Shaping a nanobody against Arabidopsis PI4KG6

The target was this sequence from phosphatidylinositol 4-kinase gamma 6 (PI4KG6) of Arabidopsis thaliana: GVEPIPVNGGLGGAYYFRDEKGQSVAIVKPTDEEPFAPNNPKGFVGKALGQPGLKPSVRVGETGFREVAAYLLDYDHFANVPPTALVKITHSVFNVNDGMDGNKSREKKKLVSSKIASFQKFVPHDFDASDHGTSSFPVASVHRIGILDIRILNTDRHGGNLLVKKLDDGGVGRFGQVELIPIDHGLCLPETLEDPYFEWIHWPQASIPFSEEELDYIQSLDPVKDCEMLRRELPMIREACLRVLVLCTVFLKEAAVFGLCLAEIGEMMTREFRAGEEEPSELEMLCIEAKRLTTEQDVLSP

The starting binder was a 122-residue nanobody: EVQLVESGGGLVQPGGSLTLSCAASGFTFSEDYLAWYRQAPGKKRELVAGIYSGGSTYYMDSVKGRFTISRDNAKNSVYLQMNSLRAEDTAVYYCARGYSWDSLYEEGFDYWGQGTLVTVSS

This is the structural model for those sequences.
């Protein structure tokens, strides 16, 4: 038998699904088992689906479509996001907390649970970036992941969300021969500009200018087409999330043309903490000023 | 110009009900976040309830199950139905509006009404 295995790490429910040989093929995260969601198996309950979650601008039960969105936005697998889909899955392994299905019989609860979940291809790996020195990571890999993180305003890009896979390409003793795989995109595309978390800001690779190939990729991005695609593929996605995507993509394109490197762009998007309070990021200040100018134009038109 | 005008406040007995209304002008209710805050004498202003453009709602713990926030985008209005009122609900209630980059936190609201007083007296 090949039963899914619950994952011990993280704050939400997650499961390794395996093939008939017992090899992991997918990681499945049910939307109602997220942190604070009703069926969270790790005790982090107390909110209804659609209420503000770990991040105020990311609602409980809505990280699954964000996982899929990150994959769909990763054109040509540029950042190397594993294939991800939003699926409906029925399986008895899924957690159901007492009283969450108050109208269902006990027998139905024990037999089968049908849930909406993100379904992501499992990627074999050796460790994550929190367990490894980062200075040897390929510059292009860091840049490509950073470009995606900026576009989606990722609020959770820490070393634990970057898988590291050693490449075996002939045993030539090639230093820096690792593949980076970004995962855990459930806290991207917030409904408002929010303080991102980009651990790579401090990595040496982020201070190296973008290559010509990377600049071409950035300039080819079209946030209007991104939104059209996301509305089609993820019709539940909120327009507020799409506005954040547009704003961050436009900012990235303009900053890259101006000659800013990955670290500089990330710094402009990050809030600073001083005197016990957060200050708006430079990007947020630009948006506030742009809104003020638009309002002045409306007032001047009696 | 953008304006928020609250109404419906007044004196009510404990256990009674009130409906607060907030009418907006000078902008279109669509993608914004709308909220009710309150401030009792000697206390800081606190979030009571909020509603996203998609219909999702938030309530502070002490009012959950007693208060209901709703919005009517066609009328450019937001409402707070307050049931089972208690003396501790006595406060000036404020309607607030934020843009798409706003959060449930007070800093995310850029337009505020003048407030309407609710007094719950035994």
């Amino acid at each position: 038998g090949v039963e899914p295995i619950p994952v011990n790490g993280g704050l939400g429910g997650a499961y390794y699904f395996r093939d008939e040989k017992g090899q992991s093929v997918a990681i499945v995260k049910p939307t109602d088992e997220e942190p604070f969601a009703p069926n969270n198996p790790k005790g982090f309950v107390g909110k209804a689906l659609g209420q503000p979650g770990l991040k105020p601008s990311v609602r409980v039960g809505e990280t699954g479509f964000r996982e899929v969105a990150a994959y769909l936005l990763d054109y040509d697998h540029f950042a190397n996001v594993p294939p991800t889909a939003l699926v409906k899955i029925t399986h008895s392994v899924f957690n159901v907390n007492d009283g969450m299905d108050g109208n269902k019989s006990r027998e139905k609860k024990k037999l089968v649970s049908s849930k909406i979940a993100s379904f992501q291809k499992f990627v074999p790996h050796d460790f994550d970036a929190s367990d490894h020195g980062t200075s040897s990571f390929p510059v292009a890999s860091v840049h490509r992941i950073g470009i995606l993180d900026i576009r989606i305003l990722n609020t959770d890009r820490h070393g634990g969300n970057l898988l590291v896979k050693k490449l075996d390409d002939g045993g030539v003793g090639r230093f820096g021969q690792v593949e980076l795989i970004p995962i855990d995109h459930g806290l991207c595309l917030p409904e408002t500009l929010e303080d991102p978390y980009f651990e790579w800001i401090h990595w040496p690779q982020a201070s190296i200018p973008f290559s010509e190939e990377e600049l071409d990729y950035i300039q080819s991005l079209d946030p209007v087409k991104d939104c059209e695609m996301l509305r089609r593929e993820l019709p539940m996605i909120r327009e507020a999330c799409l506005r954040v995507l547009v704003l961050c993509t436009v900012f990235l394109k303009e900053a890259a043309v101006f000659g800013l490197c990955l670290a500089e762009i990330g710094e402009m998007m990050t809030r600073e903490f001083r005197a016990g309070e957060e200050e708006p990021s430079e990007l947020e200040m630009l948006c506030i000023e742009a809104k003020r100018l638009t309002t002045e134009q409306d007032v001047l038109s009696p | 110009e953008v304006q928020l005008v609250e109404s419906g406040g007044g004196l009510v007995q404990p256990g009674g009900s009130l409906t607060l209304s907030c009418a907006a002008s000078g902008f279109t209710f669509s993608e914004d976040y709308l909220a009710w805050y309150r401030q009792a004498p000697g206390k800081k202003r606190e979030l009571v309830a909020g509603i996203y453009s998609g219909g999702s709602t938030y309530y502070m713990d002490s009012v959950k199950g007693r208060f209901t926030i709703s919005r009517d985008n066609a009328k450019n209005s937001v409402y707070l139905q307050m049931n089972s009122l208690r003396a501790e609900d006595t406060a000036v209630y404020y309607c607030a509006r934020g843009y798409s980059w706003d959060s449930l936190y007070e800093e995310g609201f850029d337009y505020w009404g003048q407030g309407t007083l609710v007094t719950v007296s035994s």

The site of interest on the target included hydrophobic residues such as L49, F65, L86 and I116, the charged R59 and E62, and the stretch from P235 to A240. Numbering runs sequentially along each chain and follows no antibody scheme. All structures and binding outcomes here were computed, and none was measured.

Candidate 1 made one replacement in each of the binder's recognition loops: E31→Q in CDR1, T57→Q in CDR2 and D102→H in CDR3. The starting design had no reliable pose, so the old contacts were unknown. Computed against the start, the result was flat for binding. The pose remained uncertain, and nothing was kept.

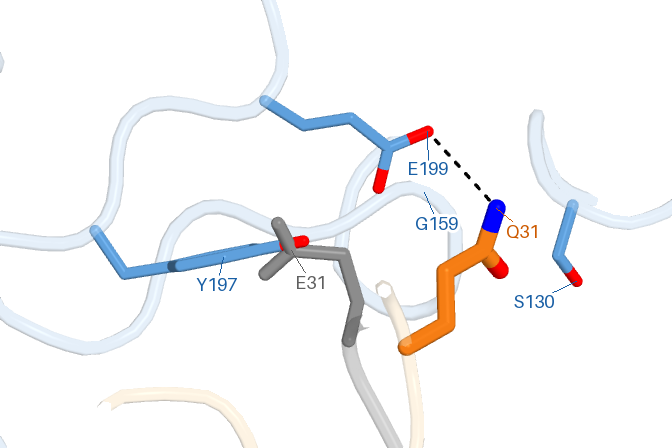
E31→Q near target S130, G159, Y197 and E199, with the old binder overlaid on the new pose (old side chain gray, new orange, target blue). The close-ups each come from a single predicted structure, whose polar contacts are dashed; the text goes by what most predictions agree on, which may be fewer bonds.

Candidate 2 tried Y52→W and S56→E in CDR2 with Y99→D in CDR3, again with no known contacts to go on. With these introduced, the predicted complex was just as poor. It still lacked a dependable pose, and the starting design stayed.

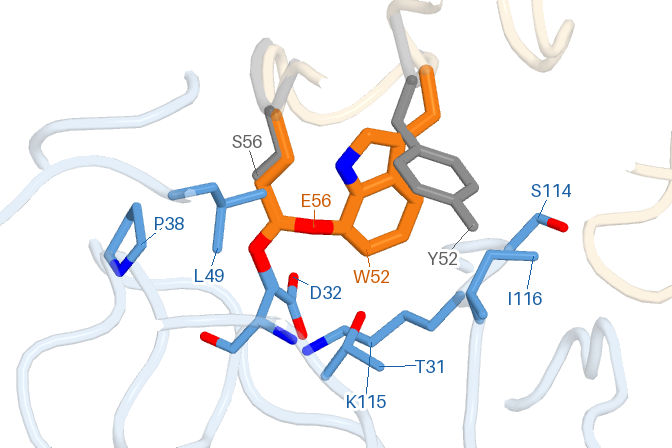
Y52→W and S56→E, old binder overlaid on the new pose, with target residues including T31, L49, K115 and I116.

Candidate 3 combined F29→V in CDR1, Y58→V in CDR2 and D102→T in CDR3, on the same unplaced starting design. The set was a large predicted gain for binding and became the best design so far. A pose emerged in which T102 grazed target T31 and L49, while neither valine held a contact. Such sparse contacts did not explain the gain, though removing two aromatic rings and a charge may have let the loops settle differently.

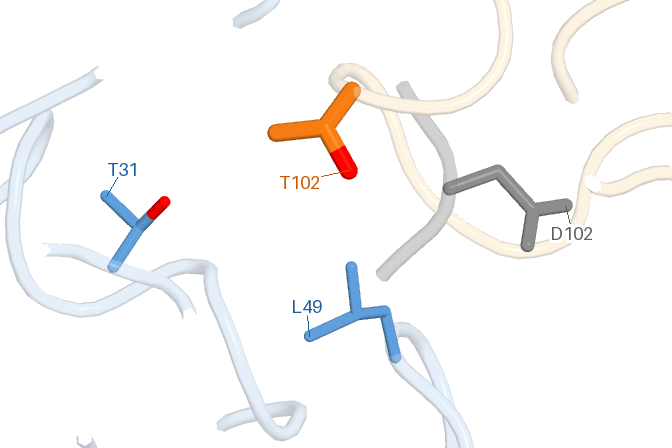
D102→T, old binder overlaid on the new pose, with target T31 and L49.

Candidate 4 made D32→N in CDR1, M60→A in the framework and E106→Y in CDR3. Binder D32 had formed salt bridges with target R59 and R238; the other two had no regular partners. Compared with the best design so far, the computed result was strongly negative for binding. The pose became unreliable and the set was dropped. Losing the salt bridges was a possible contributor, but no replacement was tested alone.

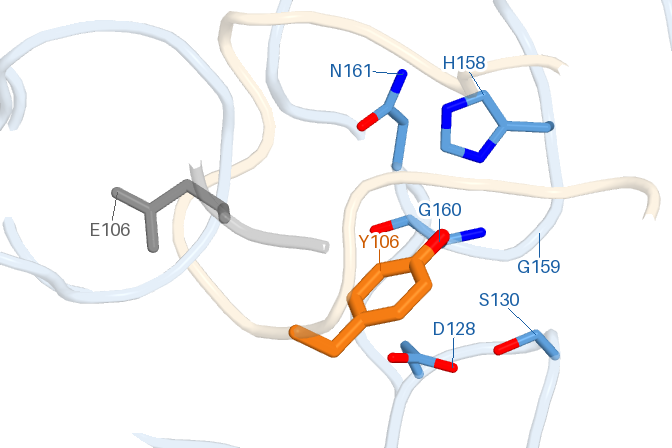
E106→Y, old binder overlaid on the new pose, with target D128, S130 and H158 through N161.

Candidate 5 introduced R97→A and S103→E in CDR3, where neither old residue had consistently touched the target. The modelled complex was weaker, and both were discarded. No trustworthy pose remained to explain why, although the loop's shift toward negative charge may have mattered.

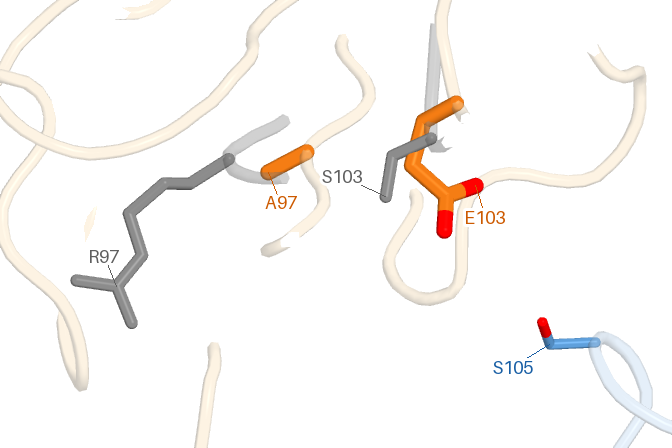
S103→E and R97→A, with target S105.

Candidate 6 combined E31→D, L104→F and E106→Y. Binder E31 had made a backbone hydrogen bond to target R238 and a salt bridge with target R243, while the two CDR3 residues had no lasting contacts. The set was roughly binding-neutral in the prediction and was not kept. Y106 lay against target L49 and K115 and hydrogen-bonded to the I116 backbone, and binder Y99 and S100 gained bonds to target R59 and E62. However, D31 kept only the backbone bond, binder D32 lost its salt bridges, and binder Y33 lost a bond to target R238. Gains and losses probably cancelled.

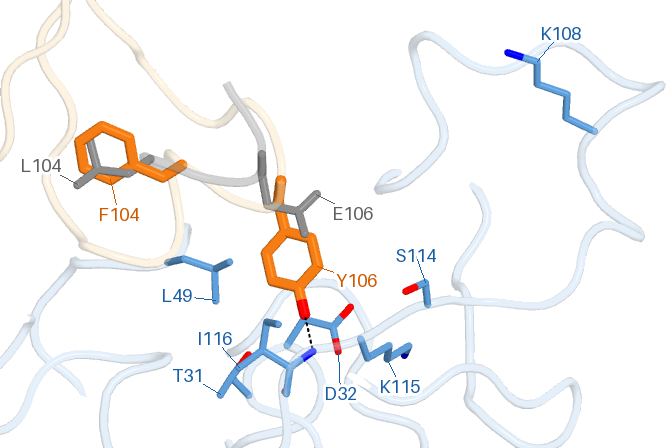
E106→Y and L104→F, with target residues including T31, L49, K115 and I116.

Candidate 7 brought together D32→N, M60→A, L104→F and E106→Y. Of the old residues, only D32 had steady partners, target R59 and R238. Computed against the best design so far, it was slightly positive for binding, and all four were carried forward. Y106 rested against target D32, L49 and K115 and hydrogen-bonded to target T31 and the I116 backbone. A ring tipped with a hydroxyl suits such a partly greasy, partly polar patch, and may have offset the lost salt bridges. Only L104→F separated this design from candidate 4, so it mattered greatly in this setting. Since F104 held no target contact, it perhaps worked by shaping CDR3.

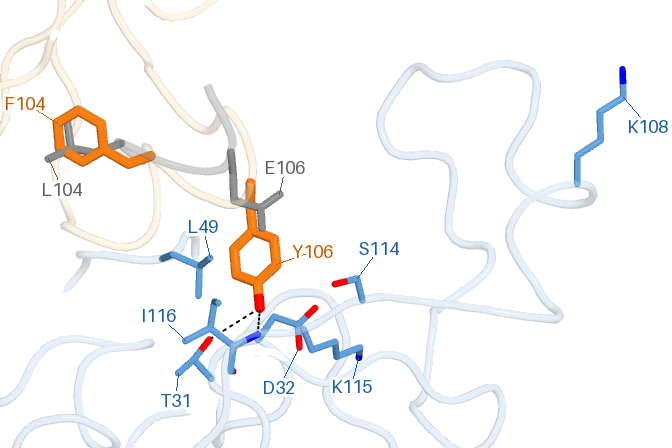
E106→Y and L104→F, with target residues including T31, D32, L49, K115 and I116.

Candidate 8 tried Y33→W in CDR1 with W101→Y and T102→P in CDR3. Y33 had hydrogen-bonded to the target's M236 backbone and leaned on its R238. W101 had nestled among target E62, F65, L86, I116 and M236, and T102 had brushed target T31, L49 and G61. With these replacements, the predicted complex was far weaker, and they were rejected. The binder no longer had a clear placement. Tyrosine may have underfilled the hydrophobic patch, but extra bulk at 33 or a stiff proline could also have been responsible.

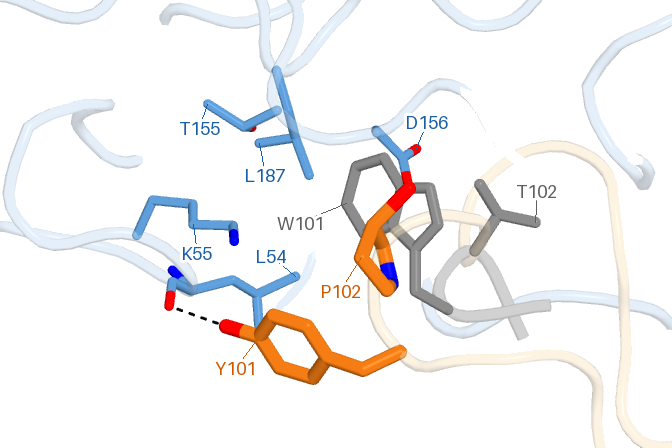
W101→Y and T102→P, old binder overlaid on the new pose, with target L54, K55, T155, D156 and L187.

Candidate 9 combined E31→D, S56→E and R97→A. E31 had only skimmed target R238, S56 had rested on target P235, and R97 had no regular partner. The trio was a large predicted loss for binding and was set aside. The pose was uncertain, possibly because a long, charged glutamate fitted poorly beside the nonpolar proline.

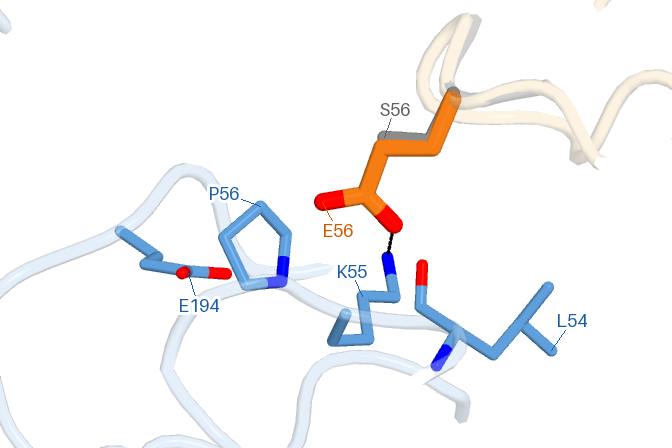
S56→E, old binder overlaid on the new pose, with target L54, K55, P56 and E194.

Candidate 10 paired E31→D and R97→A with S103→T. Among the old residues, only E31 had a contact, its light one with target R238. The computed comparison was positive for binding, and this became the best design so far. D31 fitted against target R238, E239 and A240, forming a salt bridge with the arginine and hydrogen bonds to the other two backbones. A short carboxylate suits the exposed backbone at the start of a helix, which may explain the gain. Binder N32 and S53 also gained bonds to target R59 and the I237 backbone, though some CDR3 contacts were lost. A97 and T103 had no steady partners but could have helped indirectly. The contrast with candidate 9 suggested that E56 had hurt, T103 had helped, or both.

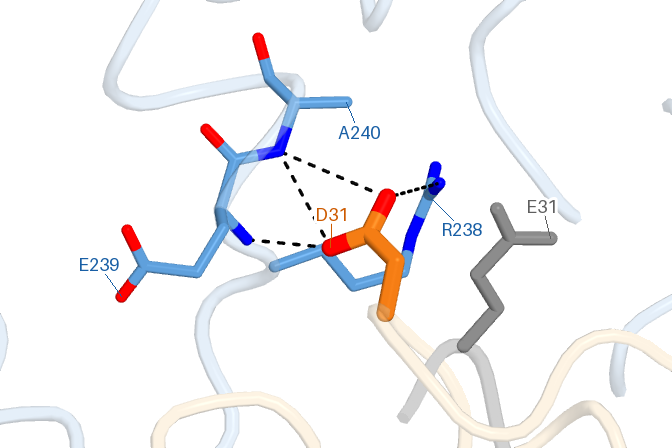
E31→D, with target R238, E239 and A240.

Candidate 11 made the single replacement G108→S, at a CDR3 position with no stable target contact. With serine there, the modelled complex was essentially no different, so glycine stayed. S108 found no partner either. Binder D31 traded its salt bridge and some other contacts for a backbone bond to target R238, suggesting that it had more than one comparable arrangement.

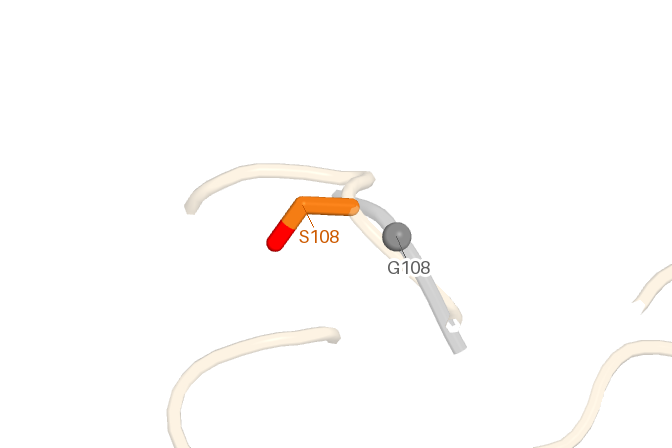
G108→S, with no target residue near enough to draw.

Candidate 12 introduced T28→E in CDR1 and E107→G in CDR3, where neither old residue had steadily engaged the target. The pair was a predicted loss for binding and was dropped. The new residues held no contacts, binder D31 again lost its salt bridge, and binder K44 came close to target K108. Repulsion between those lysines, or a floppier CDR3, may have been the cost.

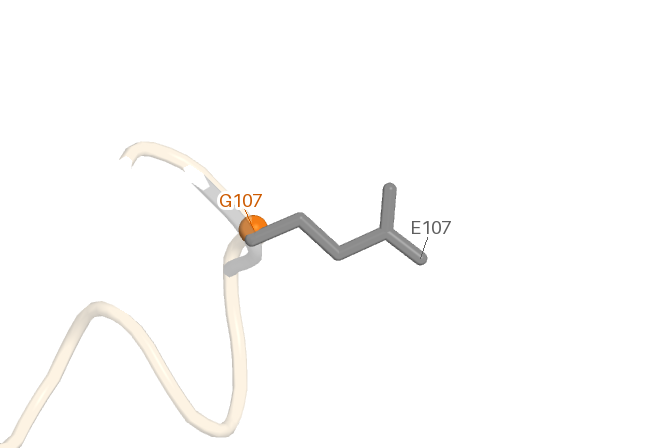
E107→G, with no target residue near enough to draw.

Candidate 13 tested D31→L alone. The aspartate had held target R238 through a salt bridge and the E239 and A240 backbones through hydrogen bonds. Computed against the best design so far, leucine was strongly negative for binding, and aspartate stayed. No reliable pose survived. Leucine has a similar branched shape but neither charge nor side-chain hydrogen bonding, so polarity was probably what this position needed.

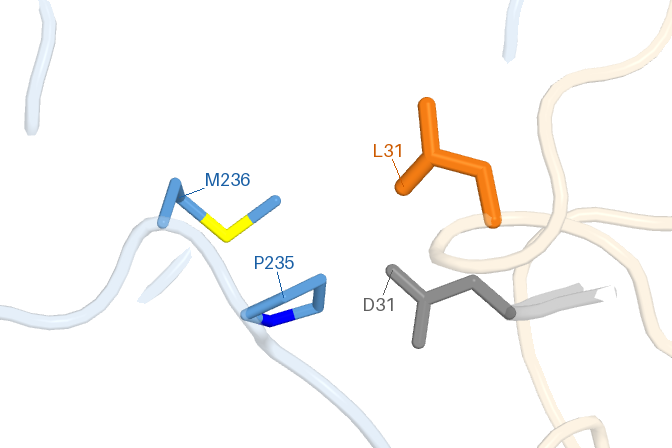
D31→L, old binder overlaid on the new pose, with target P235 and M236.

Candidate 14 made V58→I in CDR2, where valine had no consistent target contact. The replacement was about binding-neutral in the model and was not adopted. Isoleucine also lacked a partner, which probably explained its small effect, and D31 rearranged as in candidate 11.

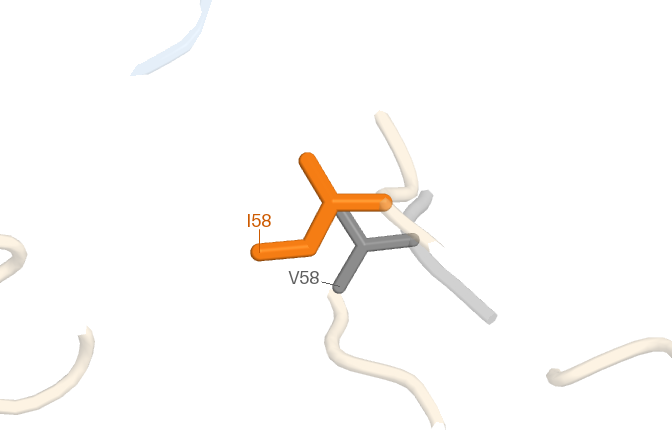
V58→I, with no target residue near enough to draw.

The best design overall was candidate 10, carrying F29→V, E31→D, D32→N, Y58→V, M60→A, R97→A, D102→T, S103→T, L104→F and E106→Y. It was predicted to bind far better than the start, with moderate confidence in its interface.

Its sequence was: EVQLVESGGGLVQPGGSLTLSCAASGFTVSDNYLAWYRQAPGKKRELVAGIYSGGSTVYADSVKGRFTISRDNAKNSVYLQMNSLRAEDTAVYYCAAGYSWTTFYYEGFDYWGQGTLVTVSS

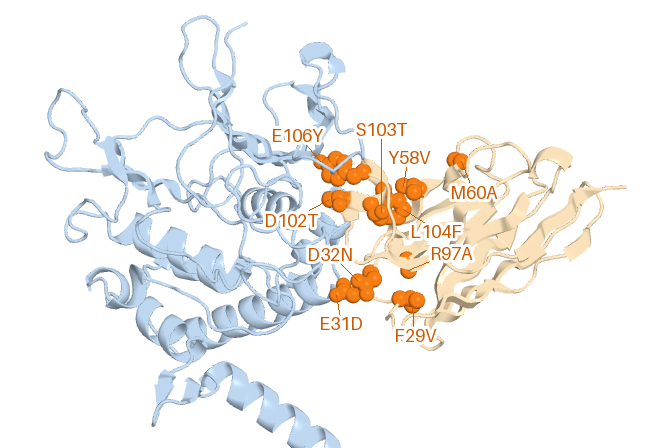
The whole final complex, with the target pale blue, the binder pale orange and side chains that differ from the start as orange spheres.

For this target, the predictions favored a binder that covered two neighboring patches. On the first, CDR3 supplied aromatic side chains: W101 against target F65, L86, I116 and M236, Y105 against I116, and Y106 against L49 and K115, with hydrogen bonds to T31 and the I116 backbone. Nearby, binder Y99 and N32 engaged target R59. On the second, target P235 to A240, the favored residues were a short acid at binder position 31, tyrosines at 33 and 52 for packing, and a serine at 53 to hydrogen-bond to the backbone.

The predictions also favored F104 alongside N32, A60 and Y106, and the group V29, V58 and T102, even though neither F104 nor that group made much direct contact. They argued most directly against leucine at 31. With less certainty, because those replacements came in groups, they also argued against disturbing Y33, W101 and T102 together, placing glutamate at 28, 56 or 103, and putting glycine at 107.